Sequence variants of a minibinder modelled against a Bacillales cupin

The target was a cupin from Bacillales.

Target sequence: MQIVNFGKAAGNEINNYDSILSTYSKIMKTEEPTNIGLIHIEKGGVVGYHQAPVPQLFVVVNGEGWVEGEDKKKVYLKSGEGVFWNKGEGHLSGSDEGLTALVIQSEELKV

Starting binder sequence: GKLSSFDLEFPEPMTDDEASLIIRVIARAFDLKAVKKERRPGGYLDVAYRDADSDTDDNLPYLRIKIQ

A model of the two together, with the target as the first chain:
């Protein structure tokens, strides 16, 4: 589990992608399945523990909450912060006050 | 292989700050740069991306977001 930050306060365009994301874009051009969507976790809500079926990026867009990996240690996330899970990693997410997160899932996704 | 791009639409209304964050996350996740941002009728924001391997503006990856 890797913590990632897309902080607006930096004001910079995101130009620090590694070479793997460039390769990944070519795979998408060859029809690698990708899911992109929003998840809404209501006040007191939880997305129950499960393994990531493919690599997954989860970024809080609004609100705040927490995630746990396989070590069961809560990591708190606010807007602009997120997490990356490798394929097969067990994880859980929740929010005491509610959140909306952008979720990206694809076999070749890397950070 | 087939040349492809993505066309994404987020029909849920969102703030400019939320849209800006989504634009940045998608750019970073796919190693892209947002190269055009255009307001459209109906409250939409249209975003085109360019990857490092593209010399043309044809078939750019594309994102549409509804702004509140």
């Amino acid at each position: 589990m890797q913590i990632v930050n897309f902080g607006k306060a930096a004001g910079n365009e995101i130009n620090n992608y590694d070479s793997i994301l460039s390769t990944y874009s070519k795979i998408m051009k060859t029809e690698e399945p990708t899911n992109i969507g929003l998840i809404h976790i209501e006040k007191g809500g939880v997305v129950g523990y499960h393994q990531a079926p493919v690599p997954q990026l989860f970024v809080v867009v609004n609100g705040e909450g927490w995630v746990e990996g396989e070590d069961k240690k809560k990591v708190y996330l606010k807007s602009g912060e997120g997490v990356f899970w490798n394929k097969g990693e067990g994880h859980l997410s929740g929010s005491d006050e509610g959140l909306t997160a952008l979720v990206i899932q694809s076999e070749e996704l890397k950070v | 292989g087939k040349l492809s791009s993505f066309d994404l639409e987020f029909p849920e209304p969102m703030t400019d700050d939320e849209a800006s964050l989504i634009i940045r996350v998608i750019a970073r996740a796919f190693d892209l740069k947002a190269v055009k941002k255009e307001r459209r009728p109906g409250g939409y924001l249209d975003v085109a991306y360019r990857d490092a391997d593209s010399d043309t503006d044809d078939n750019l990856p594309y994102l549409r977001i509804k702004i509140q």

All structures and binding effects described here were computed, not measured, and may be mistaken.

(1) With A27G/D31N, predicted binding stayed about level with that of the starting design, which remained the current lead. Binder position 27, in the first helix, and position 31, in the loop after it, made no steady contact with the target before or after. The binder's pose shifted, but removing a methyl group and a negative charge at these sites appeared to be tolerated.

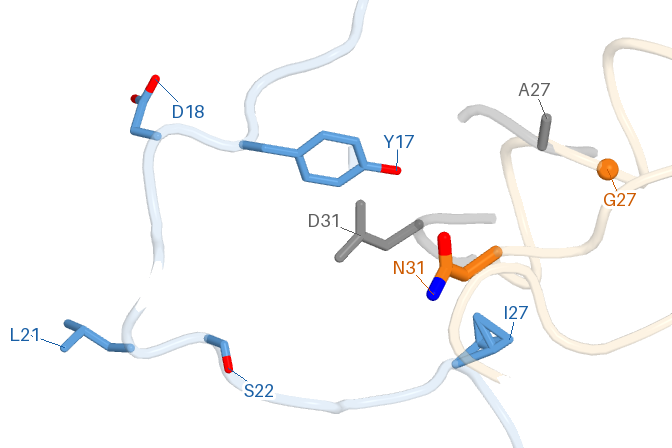
A27G/D31N near target Y17, D18, L21, S22 and I27, with old side chains in gray, new ones in orange and target residues in blue. Each close-up shows one of several predicted models, with close polar atoms joined by dashes; the discussion ignores those that don't recur across predictions.

(2) In the model, A27V/D31A left the binder worse at binding than the current lead. Again neither position engaged the target, but the pose moved: binder L8 and F30 lost target I36, and binder F10 lost target L102. The cost was probably indirect, perhaps arising because β-branched valine fits a helix less well or because alanine cannot hydrogen-bond within the loop.

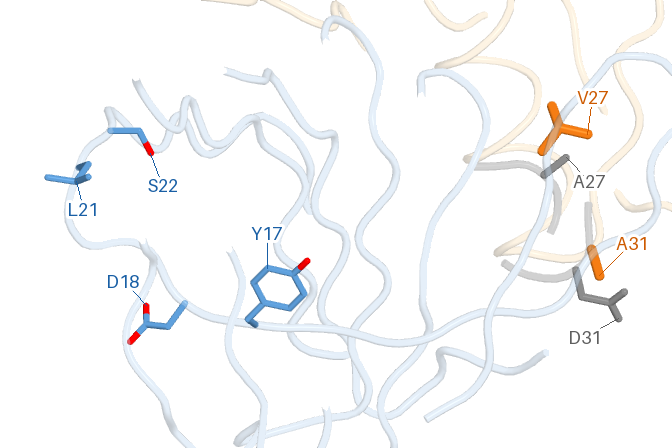
A27V/D31A with target Y17, D18, L21 and S22.

(3) Predicted binding strength for the I26V/A29E variant was far lower than for the current lead, and the complex could not be modelled reliably. In the binder's first helix, I26 had grazed target L102 and I104, while A29 had grazed target L57, I104 and L109. A glutamate would be poorly solvated among these nonpolar side chains, which makes A29E the likelier cause, although the shorter valine may have contributed.

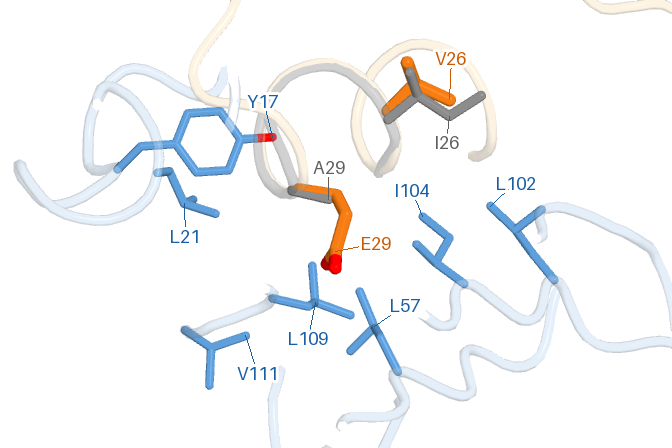
I26V/A29E laid onto the lead's pose, with target L57, L102, I104 and L109.

(4) Computed affinity following F10W/D17E decreased sharply relative to the current lead. F10, on the binder's first strand, had rested against target L38 and L102, whereas tryptophan kept only L38. In the first helix, binder position 17 gave up its faint contact with target K8, and binder R28 lost its hydrogen bond to the backbone of target N5. The indole may have been too large for the space that the phenyl ring occupied.

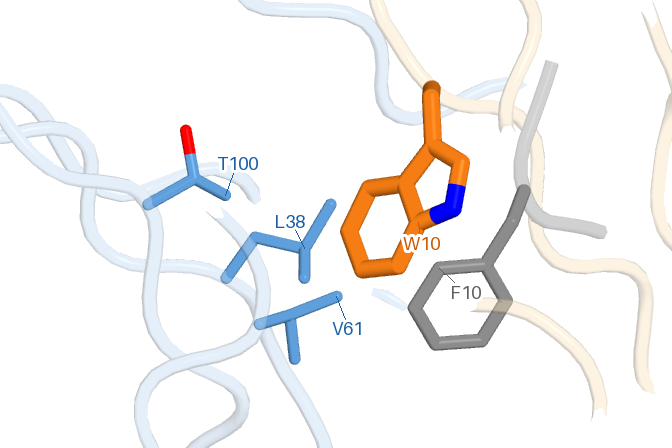
F10W, with the old binder laid onto the new pose, beside target L38, V61 and T100.

(5) Given S4K/D7E, modelled binding dropped below that of the current lead. Binder S4, in the N-terminal loop, had only brushed target M28, and lysine made no lasting contact. Position 7, on the first strand, engaged the target as neither aspartate nor glutamate. Binder E18 lost target V61 as the pose shifted, but these small changes did not clearly explain the result.

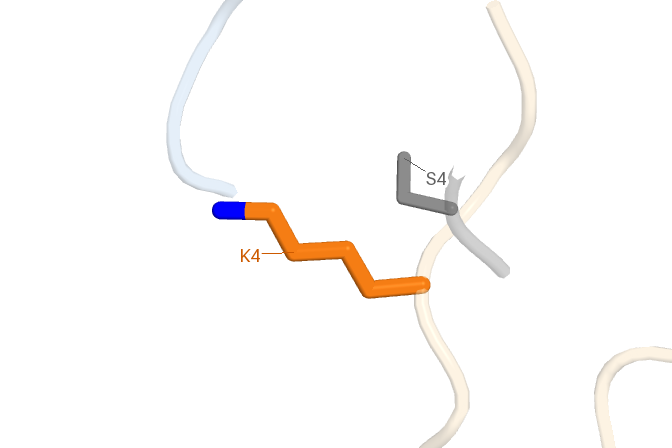
S4K, with the old binder laid onto the new pose and no target residue near enough to draw.

(6) D31I/K33Y appeared to leave the binder far worse at binding in the model, which found no dependable placement for it. Binder D31 had made no steady contact, and K33, on the second strand, had only skimmed target E13. Replacing these charged residues with largely nonpolar ones may have disturbed the turn out of the helix, but the contacts themselves offered little explanation.

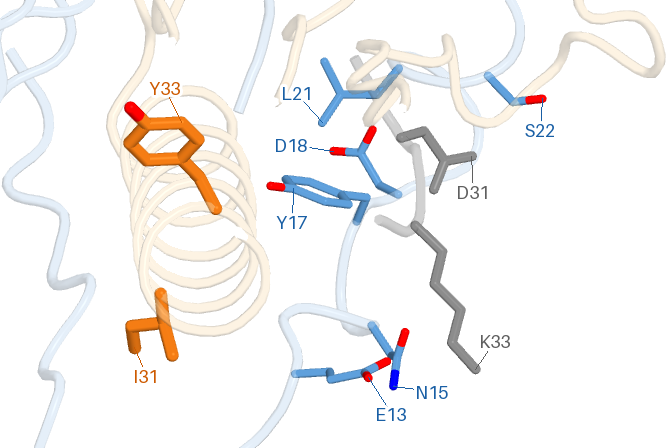
D31I/K33Y laid onto the lead's pose, with target E13, N15, Y17 and D18.

(7) Computed binding strength for the L21N/D31W variant was much lower than for the current lead, and its pose was uncertain. L21, on the binder's first helix, had nestled against target F6, V61 and G80. Asparagine is shorter and needs hydrogen-bond partners that this nonpolar patch would supply poorly. That was a plausible cause, although tryptophan at the previously noncontacting loop position 31 could also have been responsible.

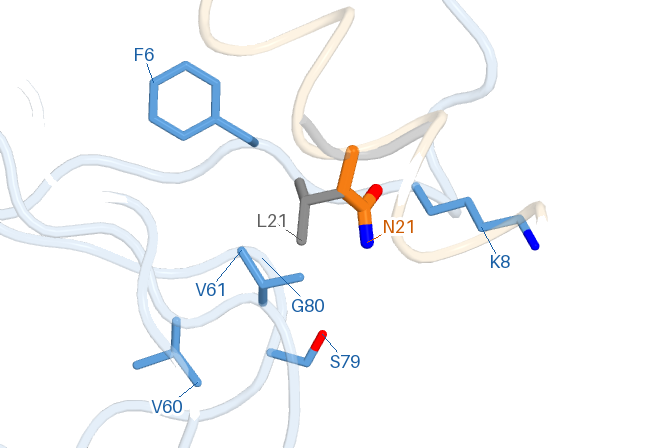
L21N laid onto the lead's pose, with target F6, V60, V61 and G80.

(8) Predicted affinity following L8I/A29W decreased against the current lead. On the binder's first strand, the close contact of L8 with target I36 became marginal with isoleucine. In the helix, W29 pressed against target I104 and L109, which alanine had only grazed. However, binder E18 and I22 lost target V61, and binder R24 lost its hydrogen bond to the backbone of target F6. The bulky ring may have gained local contact by displacing the rest of the helix.

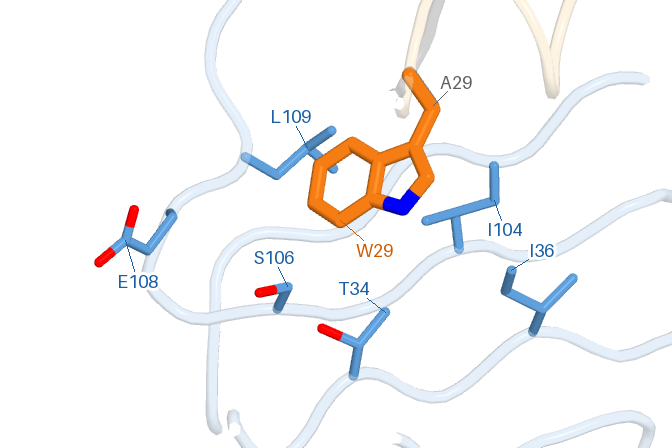
A29W, with the old binder laid onto the new pose, beside target I36, I104 and L109.

(9) Binding was predicted to stay about level with R24L/R28K, and the current lead was kept. These arginines of the binder's first helix had hydrogen-bonded to the target backbone, R24 at F6 and R28 at N5. Both bonds disappeared, but L24 now lay against the ring of target F6, and K28 did so as R28 had. Binder E18 and I22 also lost target V61. The hydrogen bonds therefore seemed dispensable, at least when nonpolar contact with that ring was available.

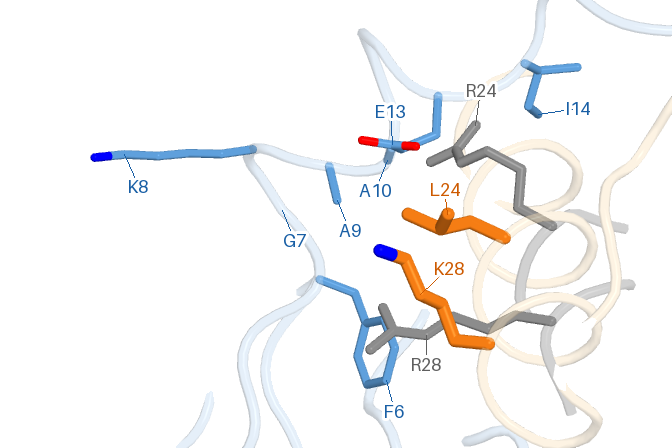
R24L/R28K with target F6, G7, K8 and E13.

(10) In the model, S4G/P11S left the binder about as good at binding as the current lead, and it was not retained. Glycine gave up the slight contact of binder S4 with target M28, and loop position 11 had no steady partner as either proline or serine. Binder E18 and I22 lost target V61, and binder R28 lost its bond to the backbone of target N5. Those interactions could evidently lapse at little net predicted cost.

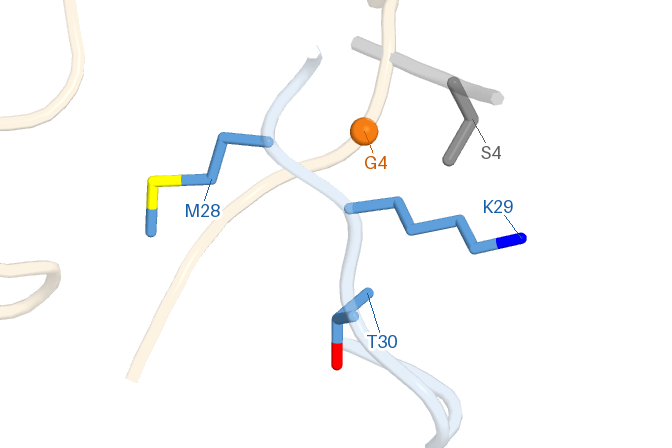
S4G, with the old binder laid onto the new pose, beside target M28, K29 and T30.

(11) Modelled binding strength for the E12T/I22H variant fell far below that of the current lead, with no trustworthy arrangement of the complex. Binder E12, in the loop before the first helix, had hydrogen-bonded to target H40, and helical I22 had contacted target V61 and L102. Threonine may have been too short to reach the histidine, while a polar imidazole would suit the aliphatic patch poorly. Either edit could have accounted for the loss.

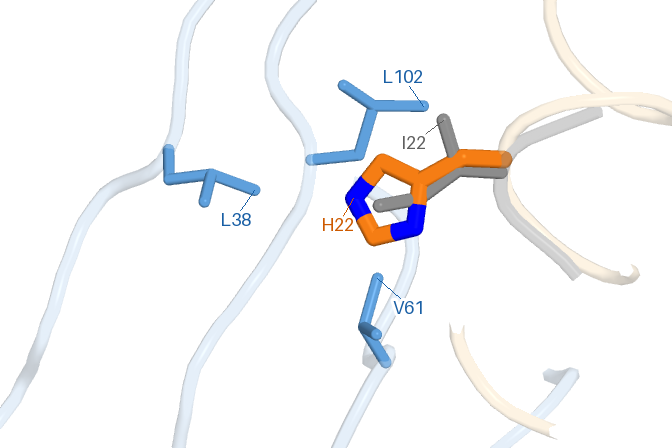
I22H laid onto the lead's pose, with target L38, V61 and L102.

(12) Relative to the current lead, computed affinity decreased following S4G/S20A. Binder position 4 again lost its light touch on target M28, and position 20, in the first helix, made no steady contact in either form. In the shifted pose, binder L8 left target I36 and binder E18 no longer rested against target N62. S4G had been tolerated alongside P11S, so the outcome could not be assigned to glycine alone.

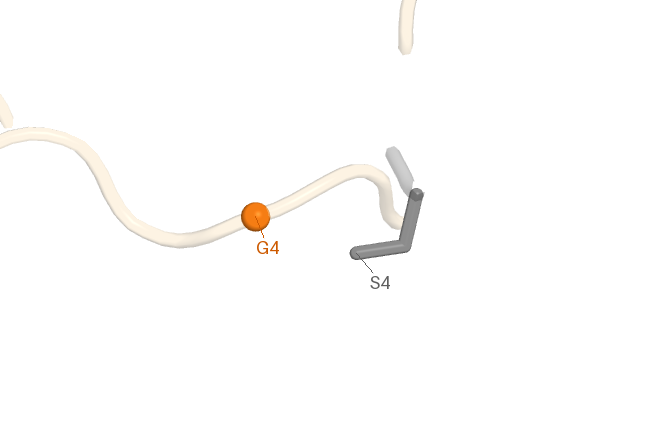
S4G, with the old binder laid onto the new pose and no target residue within drawing range.

(13) With L8Y/E12W, predicted binding dropped relative to the current lead. Tyrosine on the binder's first strand made no steady contact where leucine had met target I36. In the following loop, W12 lay against target H40 and T100 in place of the glutamate's hydrogen bond to H40, and binder F10 lost target L102. The new aromatic contacts apparently did not compensate. As with L8I, replacing the leucine coincided with weaker contact at target I36.

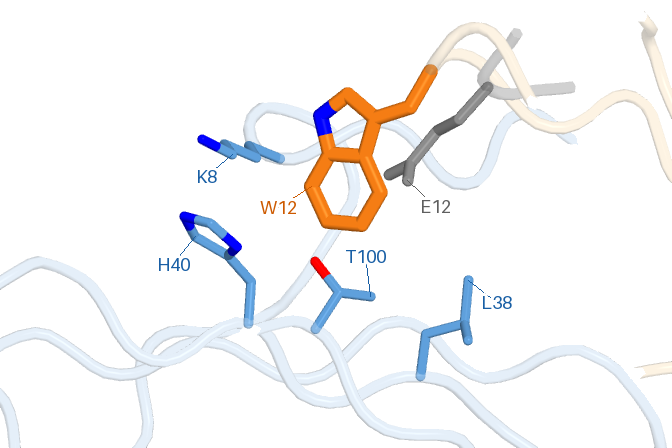
E12W, with the old binder laid onto the new pose, beside target L38, H40 and T100.

(14) V25F/D31E left the binder much worse at binding in the model, and its position on the target could not be established. Binder V25, in the first helix, had sat among target F6, V59 and L102, where a phenyl ring probably lacked room despite being suitably nonpolar. D31E preserved the charge at a noncontacting loop position and seemed the milder edit, though it was not tested alone.

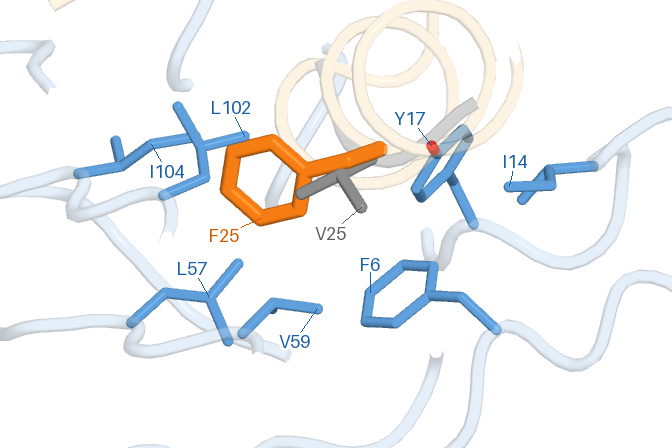
V25F laid onto the lead's pose, with target F6, L57, V59 and L102.

(15) Predicted binding strength for the K36S/Y62K variant was higher than for the starting design, and it became the current lead. Binder positions 36 and 62, on the second and fourth strands, had no steady target contact before or after. The pose shifted so that binder R24 gained contact with target E13, while binder I22 lost target V61. The benefit was presumably indirect, perhaps acting through the binder's own sheet, and the contacts did not account for it. Both edits were carried forward.

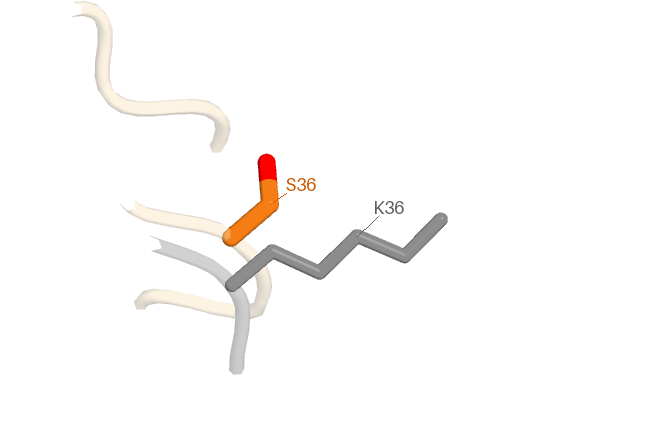
K36S, with no target residue close enough to be shown.

(16) Modelled affinity following R24D/F30I decreased, with the new current lead as reference. Binder R24 had bonded to the backbone of target F6 and lain against target K8 and E13. F30, at the end of the same helix, had covered target T34, I36 and I104. Neither replacement held a steady contact, and the lead's salt bridge between binder D17 and target K8 was lost. Binder I26 and A29 settled onto target I36 and I104, respectively, apparently without making up the deficit. Unlike the leucine tolerated earlier, aspartate offered little nonpolar surface, and isoleucine probably lacked the ring's reach.

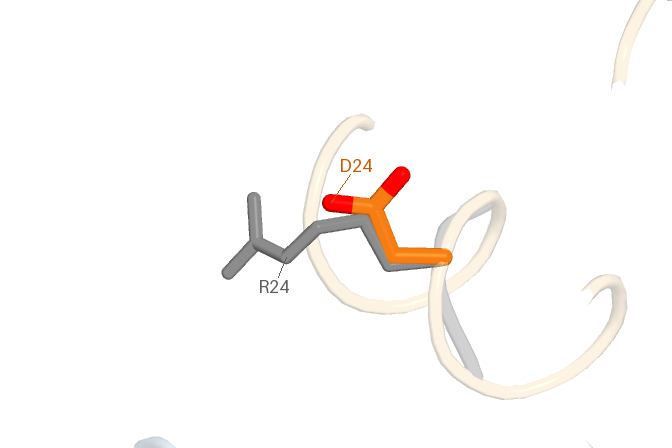
R24D, with the old binder laid onto the new pose and no target residue near enough to appear.

(17) Given S4W/E18Y, computed binding dropped steeply from that of the current lead. Binder S4, which in this lead brushed target K29, became a tryptophan with no steady partner. Early in the first helix, E18 had both touched and hydrogen-bonded to target N62, whereas tyrosine contacted target V61 and N62 without that bond. The lost polar interaction and an unengaged indole may both have mattered, but the contacts did not fully explain so large a fall.

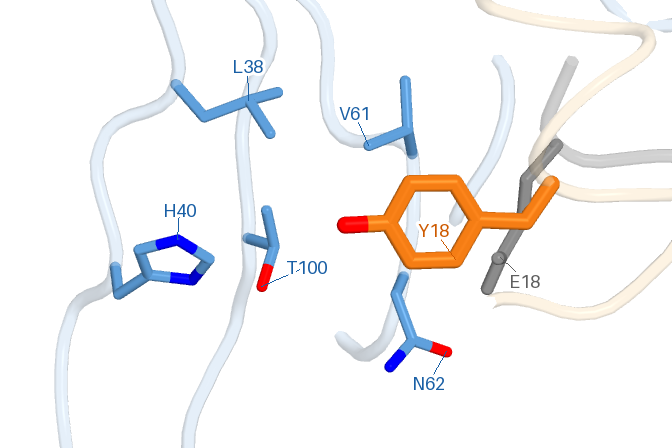
E18Y with target L38, H40, V61 and N62.

(18) In the model, S4G/M14K left the binder worse at binding than the current lead. Binder position 4 exchanged a marginal contact with target K29 for one with target T30. Binder M14, in the loop before the first helix, had made no steady contact, and lysine only grazed target L38 and H40. The salt bridge from binder D17 to target K8 was lost, as was the contact of binder R24 with target E13. A positive charge may have been unwelcome beside target L38.

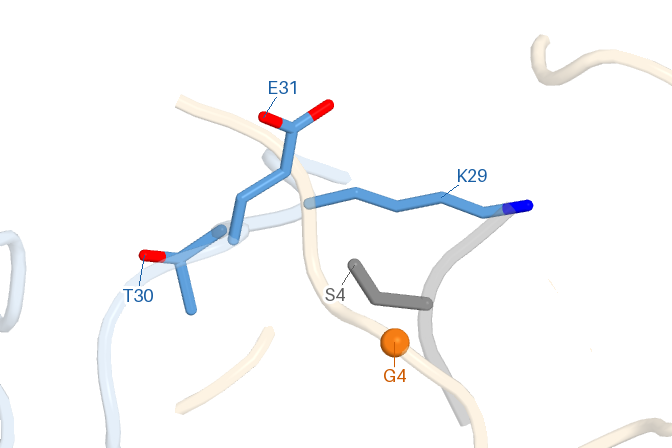
S4G with target K29, T30 and E31.

(19) Computed binding strength for the P11S/M14F variant was higher than for the current lead, which it replaced. Neither binder loop position had held a steady contact, but S11 now hydrogen-bonded to target N5, and F14 lay against target L38 and V61. Binder I22 regained target V61 while losing L102, binder L21 lost target V61, and the salt bridge from binder D17 to target K8 was absent. The phenyl ring plausibly covered a nonpolar patch that methionine and lysine had not. P11S had brought no predicted gain alongside S4G, but it formed no hydrogen bond to the target there, so both edits may have contributed here.

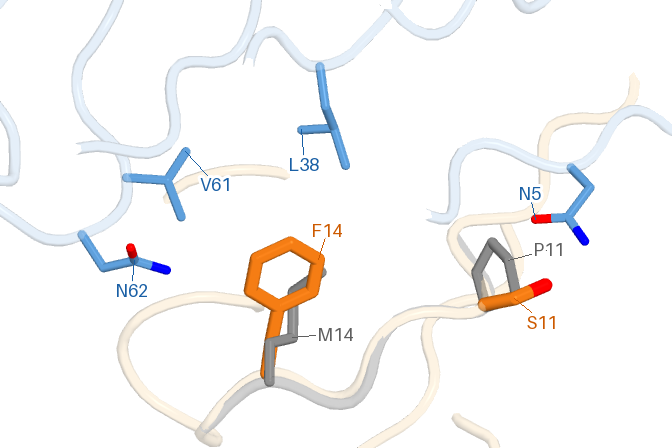
P11S/M14F, with the old binder laid onto the new pose, beside target N5, L38, V61 and N62.

The best design overall carried P11S/M14F/K36S/Y62K. It was predicted to bind better than the starting design, and its interface was modelled with confidence.

Final binder sequence: GKLSSFDLEFSEPFTDDEASLIIRVIARAFDLKAVSKERRPGGYLDVAYRDADSDTDDNLPKLRIKIQ

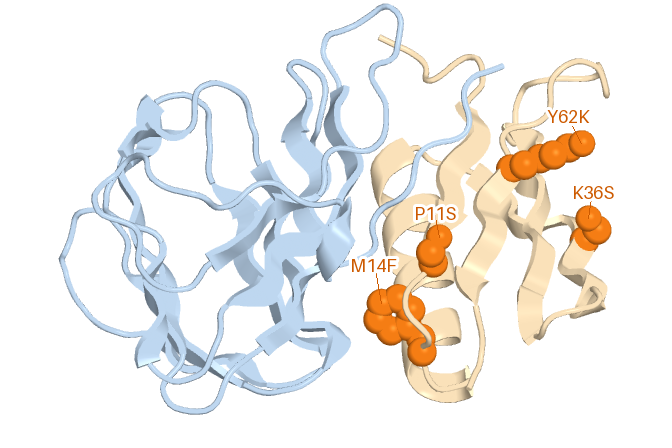
The final complex, with the target in pale blue, the binder in pale orange and the side chains that differ from the start as orange spheres.

The predictions favored a binder that covered the nonpolar face of the target's strands with closely fitting side chains. In the final model, binder L8 met target F6, M28 and I36, binder F10 met target F6 and L38, and binder F14 met target L38 and V61. Along the binder's helix, L21 lay on target G80, I22 on V61, V25 on V59 and L102, and F30 on T34, I36 and I104. Aliphatic residues thus appeared suited to binder positions 8, 21, 22 and 25, phenylalanine to 10, 14 and 30, and a small residue to 29. At the N-terminus, binder L3, F6 and D7 added contacts with target T30, M28 and M1, respectively.

Around this core, the predictions favored polar side chains at binder S11, bonded to target N5, at E12, bonded to target H40, and at E18, resting against target V61 and N62. The backbone hydrogen bonds from binder R24 and R28 seemed optional. Changes to avoid were polar or charged residues at binder positions 14, 21, 22 and 29, larger rings at 8, 10, 25 and 29, and removal of the ring at 30. Noncontacting positions also called for care, since aspartate or asparagine at 31 appeared safest and a predicted gain came from the binder's sheet. Every variant combined two edits, so these preferences for individual positions remained inferences.